The target was a YolD-like family protein from Bacillus.

Target sequence: MMLPEHVSLLRELESNRNRMKRPVLDMSQIEDMERVICEAMEFNMPVQFAVFKPLPFLNGVEMGEVIYIEGKIHYINQTRKVFHVVDSKGDTNLIKFEDVVGVKAK

Starting nanobody (VHH), numbered sequentially along the chain: EVQLVESGGGVVQPGGSLRLSCAASGFTLGTYPVYWYRQAAGIERELIASILGESITDYVDSVKGRFTISRDNSENTMYLQMNSLRAEDTGLYYCAAGHLFSEPRGLSLYWGQGTLVTVSS

All structures here were computed, and every statement about binding is a prediction from a modelled interface, not a measurement.

## Design 1: H99Y

H99Y, in the binder's CDR3, was predicted to leave binding about the same, so the starting sequence remained the template, the best design so far. Tyrosine kept histidine's packing against target M27, I30, E31 and E34 but lost the hydrogen bonds to both glutamates. A new bond from the backbone of binder F101 to target E34 may have compensated.

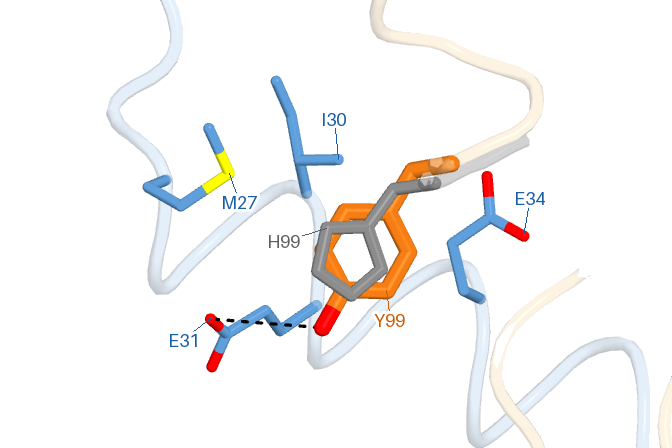
H99Y, with the old side chain in gray, the new one in orange and target M27, I30, E31 and E34 in blue. The close-ups each come from a single predicted structure, whose polar contacts are dashed; the text counts only contacts that most of the models share.

## Design 2: S50L

The CDR2 swap S50L was expected to hurt binding. Leucine lay against target Q78 as serine had, but binder D58 lost its hydrogen bonds to target Y75 and the Q78 backbone. The added bulk may have disturbed this polar patch.

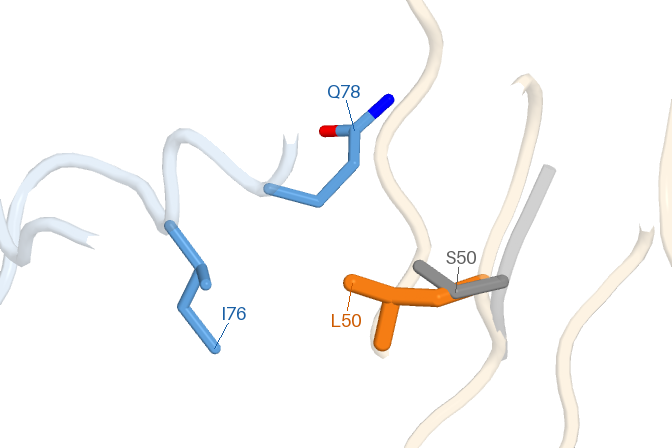
S50L beside target I76 and Q78.

## Design 3: F101D

In CDR3, F101D was predicted to impair binding. Phenylalanine had nestled among target I30, M33, I37, F83, F97 and V100, whereas aspartate reached only F97. A short, charged side chain probably filled this hydrophobic pocket poorly and was costly to bury.

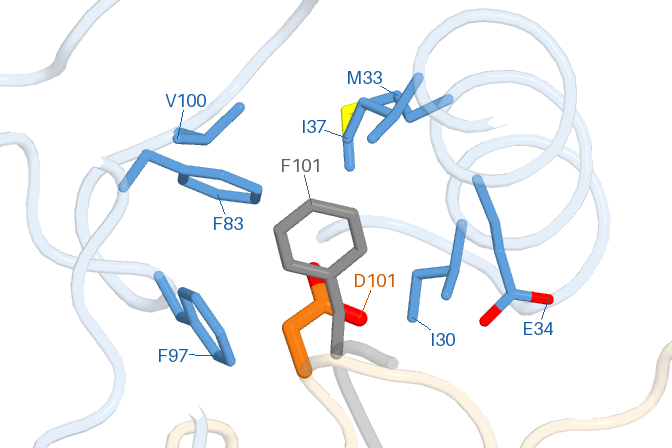
F101D among target I30, M33, I37, F83, F97 and V100.

## Design 4: P104N

P104N, also in CDR3, was expected to neither help nor hurt. Proline had touched target F97 and E98, while asparagine kept only E98, and binder D58 lost its bond to the target Q78 backbone. The contacts did not explain why these losses were tolerated, and the template stayed unchanged.

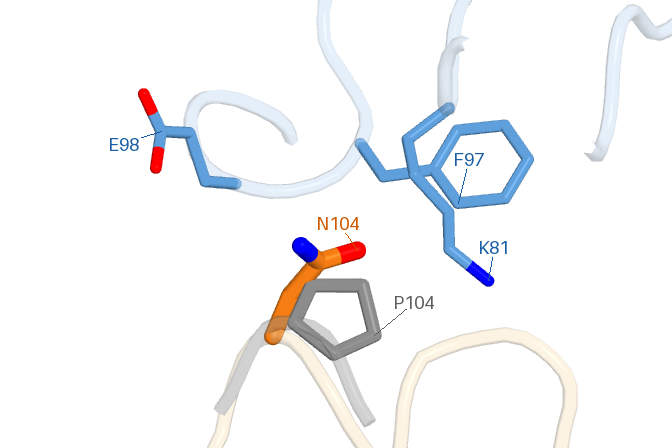
P104N near target K81, F97 and E98.

## Design 5: H99G

Removing a CDR3 side chain with H99G was predicted to impair binding. Glycine only grazed target E34, giving up histidine's hydrogen bonds and its packing on target M27, I30 and E31. Since tyrosine had lost the same bonds without penalty, covering this helical surface seemed to matter more.

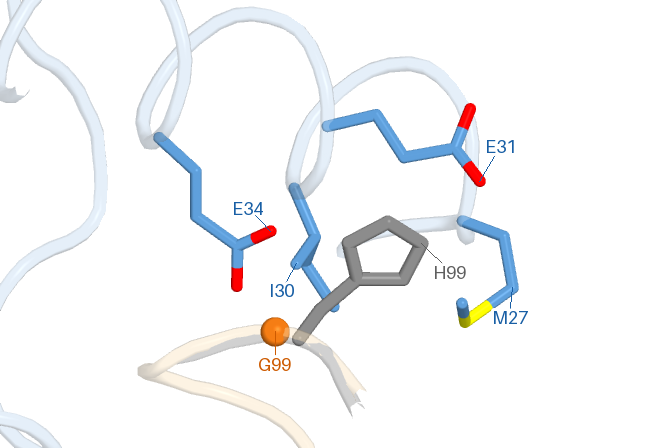
H99G with target M27, I30, E31 and E34.

## Design 6: G53M

G53M in CDR2 was expected to hurt. Methionine rested on target C38, which glycine had scarcely reached, but binder P33 and S50 lost their contacts with target E34 and Q78, respectively. The long side chain may have fitted awkwardly, though those same losses had been tolerated with H99Y.

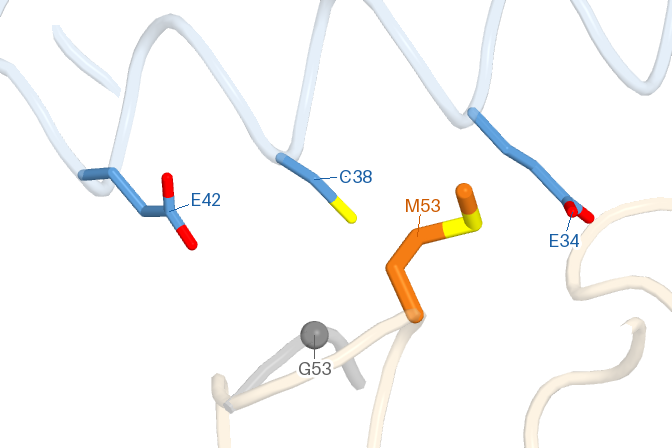
G53M beside target E34, C38 and E42.

## Design 7: I56W

Enlarging a CDR2 residue with I56W was predicted to impair binding. Isoleucine had spanned target C38 and M41, but tryptophan met only M41. Contacts around target Q78 also rearranged, suggesting that the broad ring could not settle where the compact side chain had.

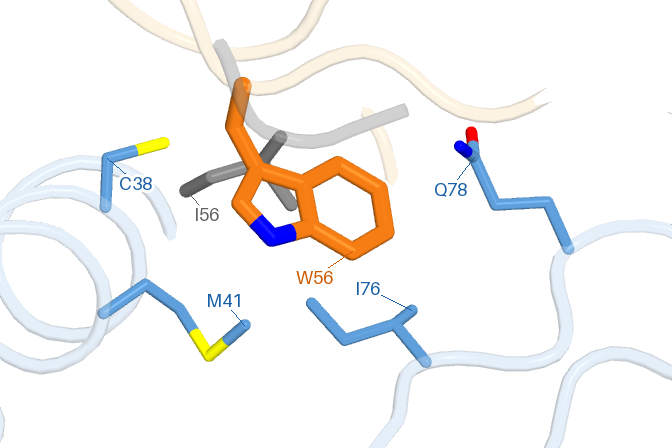
I56W with target C38, M41, I76 and Q78.

## Design 8: L100Q

The CDR3 swap L100Q was expected to hurt binding. Leucine had packed against target E34, F83 and F97, with its backbone hydrogen-bonded to E34. Glutamine traded all of this for a hydrogen bond to target Q78, apparently a poor return for leaving the aromatic rings.

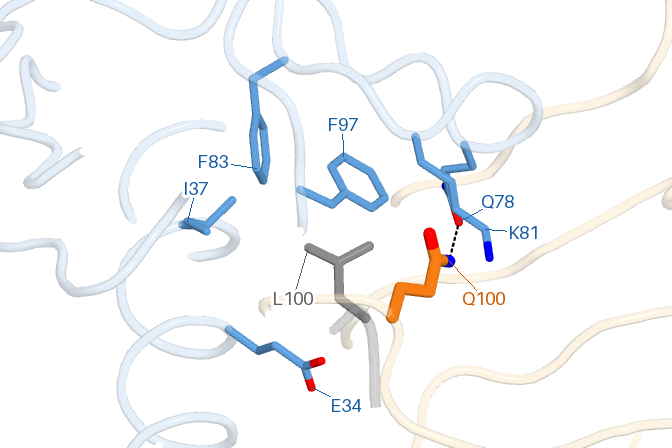
L100Q among target E34, Q78, F83 and F97.

## Design 9: F101I

F101I in CDR3 was predicted to impair binding. Isoleucine retained target I30, M33, F83 and F97 but fell short of I37 and V100. Hydrophobic character alone seemed insufficient in this pocket without the reach of the phenyl ring.

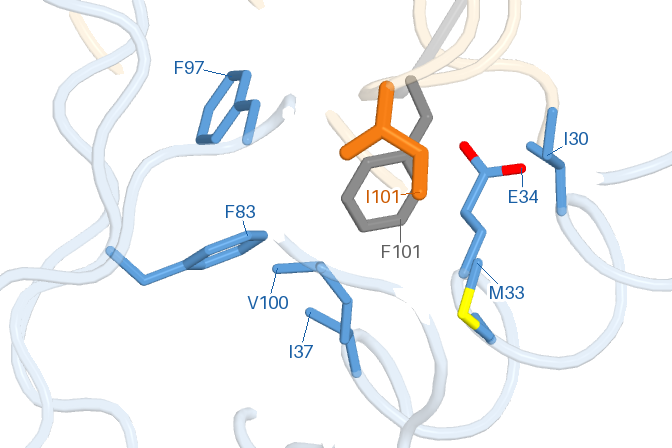
F101I among target I30, M33, I37, F83, F97 and V100.

## Design 10: D58Y

In CDR2, D58Y was predicted to improve binding, and this design became the template. Aspartate had hydrogen-bonded to target Y75 and the Q78 backbone. Tyrosine instead lay along target Y75, N77 and Q78 and bonded to both the side chain and backbone of T79. Its ring probably covered more of this loop while carrying a hydroxyl to partners beyond aspartate's reach.

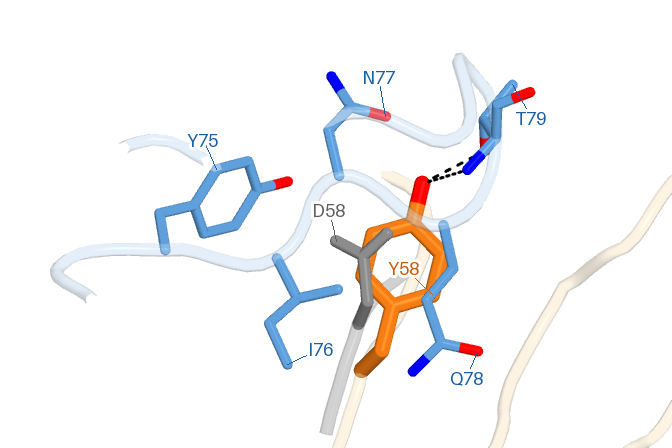
D58Y alongside target Y75, N77, Q78 and T79.

## Design 11: P33K

The CDR1 swap P33K was expected to hurt badly. Proline's contact with target E34 gave way to a lysine hydrogen bond to target Q78, with no salt bridge to the glutamate. Binder L47 lost target Q78, and binder Y58 lost target N77 and its bond to the T79 backbone. Lysine may have intruded on a loop that was already well engaged.

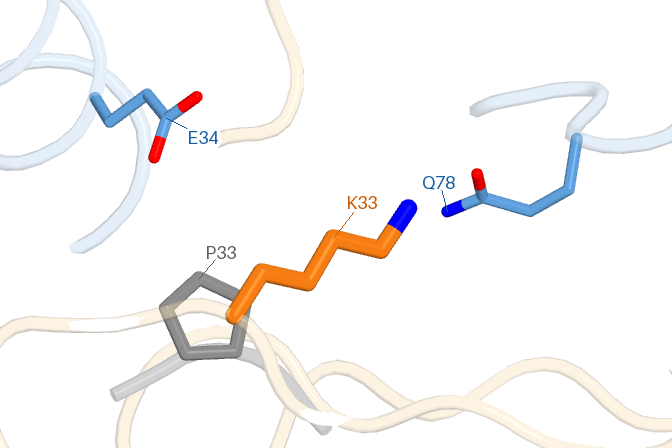
P33K with target E34 and Q78.

## Design 12: G53T

G53T in CDR2 was expected to help, and it joined D58Y in the template. Threonine turned glycine's marginal touch on target C38 into packing, while binder L52 gained contact with target Q78 and binder L100 lost it. Methionine had also reached C38, on the earlier template, so threonine's compact shape may have made the difference.

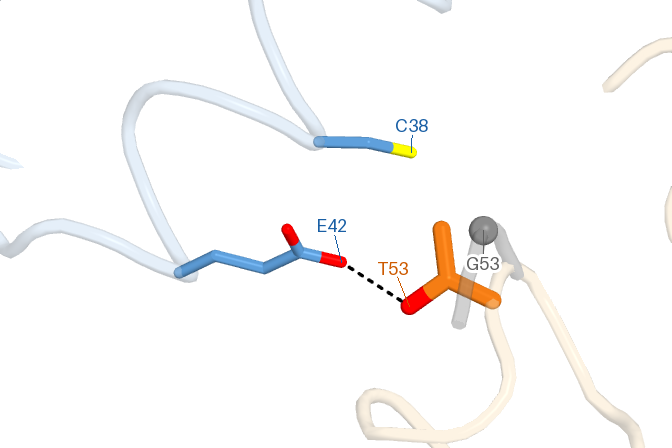
G53T beside target C38 and E42.

## Design 13: P104V

The CDR3 swap P104V was predicted to improve binding and was carried forward with D58Y and G53T. Valine kept proline's contacts with target F97 and E98. Binder L100 gained packing on target E34 and Q78, although binder R105 lost a bond to the target E98 backbone. Unlike asparagine, valine preserved nonpolar contact with F97, perhaps while letting the loop settle more freely than proline did.

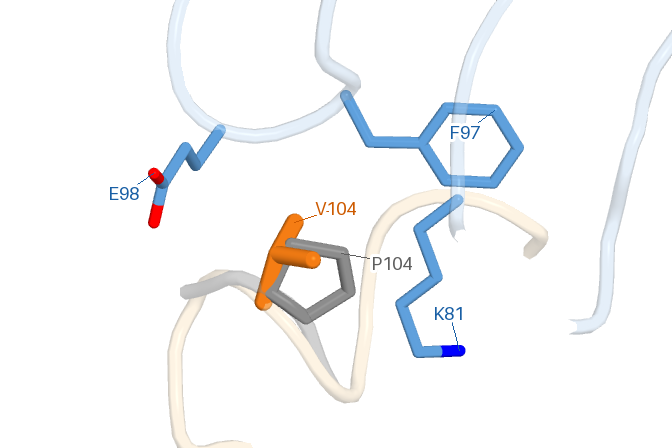
P104V near target K81, F97 and E98.

## Design 14: L100A

Trimming a CDR3 side chain with L100A was predicted to impair binding severely. Leucine had contacted target E34, Q78, F83 and F97, but the alanine variant could not be placed reliably on the target, leaving no new contacts to read. Together with L100Q, this suggested that leucine served as a hydrophobic anchor.

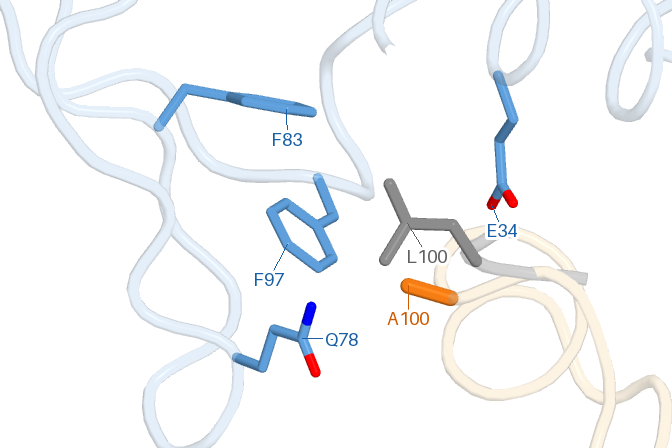
L100A with target E34, Q78, F83 and F97.

## Design 15: L52G

L52G in CDR2 was expected to hurt greatly. Leucine had leaned on target Q78, and the glycine variant yielded no trustworthy bound arrangement. That contact hardly explained so large an effect, so leucine may also have supported the shape of the binder's loop.

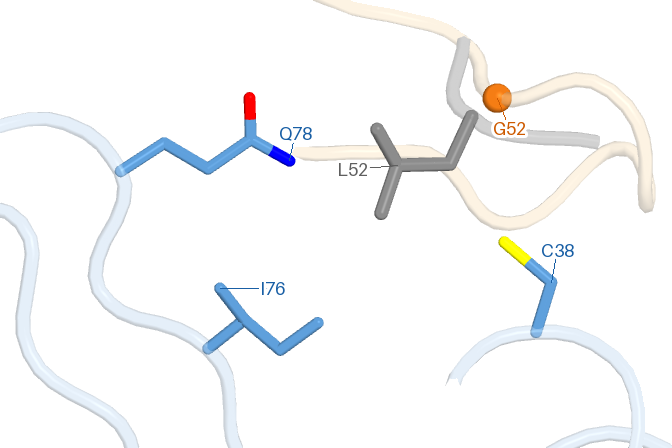
L52G laid onto the earlier design's pose, with target C38, I76 and Q78.

## Design 16: F101I

Repeated on the updated template, F101I was again predicted to impair binding. Isoleucine once more missed target I37 and V100, and binder H99 lost its hydrogen bond to target E31. The intervening swaps had apparently not relaxed the need to fill this pocket.

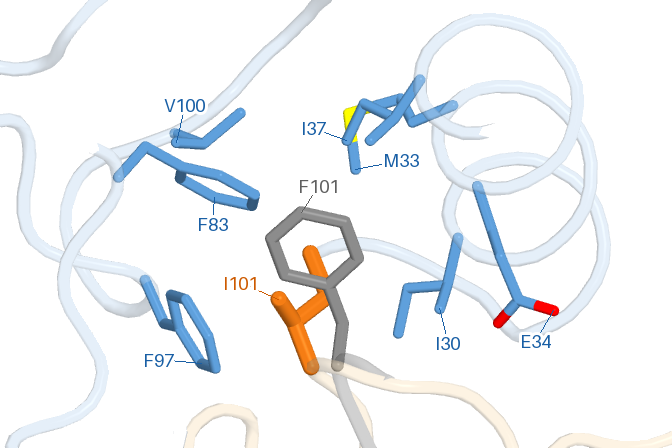
F101I with target I30, M33, I37, F83, F97 and V100.

## Design 17: Y58N

In CDR2, Y58N was expected to hurt binding sharply. Asparagine merely brushed target Q78, losing tyrosine's packing on target N77 and Q78 and its hydrogen bonds to T79. Like aspartate, it was probably too short to reach that far along the loop.

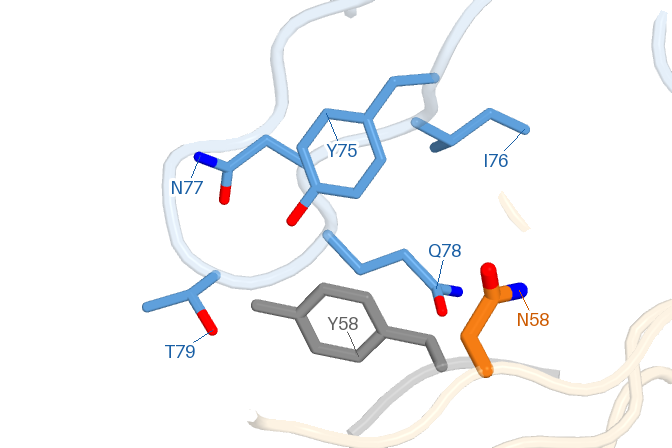
Y58N alongside target Y75, N77, Q78 and T79.

## Overall result

Design 13, carrying G53T+D58Y+P104V, was the best of the series and was predicted to bind far better than the starting nanobody.

Final sequence: EVQLVESGGGVVQPGGSLRLSCAASGFTLGTYPVYWYRQAAGIERELIASILTESITYYVDSVKGRFTISRDNSENTMYLQMNSLRAEDTGLYYCAAGHLFSEVRGLSLYWGQGTLVTVSS

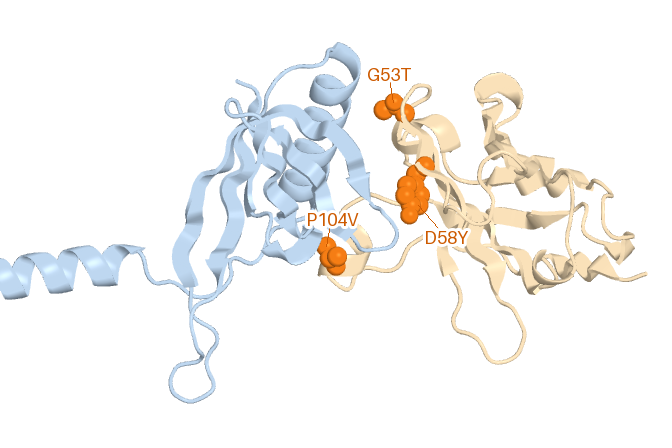
The final complex, with the target in pale blue, the binder in pale orange and the side chains changed by G53T+D58Y+P104V as orange spheres.

## What this target wants from a binder

The predictions favored a hydrophobic CDR3 core: phenylalanine at binder position 101 to fill the pocket lined by target I30, M33, I37, F83, F97 and V100, and leucine at 100 against the same aromatic rings. Nearby, they favored histidine or tyrosine at 99 to cover the helix around target E31 and E34, and valine at 104 against target F97 and E98. Binder E103 formed a salt bridge with target K81, though no swap tested its value.

In CDR2, they favored tyrosine at 58 to cover the target's N77 to T79 loop and hydrogen-bond to T79. Serine at 50 and leucine at 52 suited target Q78, while compact, branched threonine at 53 and isoleucine at 56 suited the helix bearing target C38 and M41.

The changes to avoid, by these predictions, were smaller or polar side chains at binder positions 100 and 101, glycine at 52 or 99, a short side chain at 58, bulky replacements at 50, 53 or 56, and lysine in place of the CDR1 proline at 33.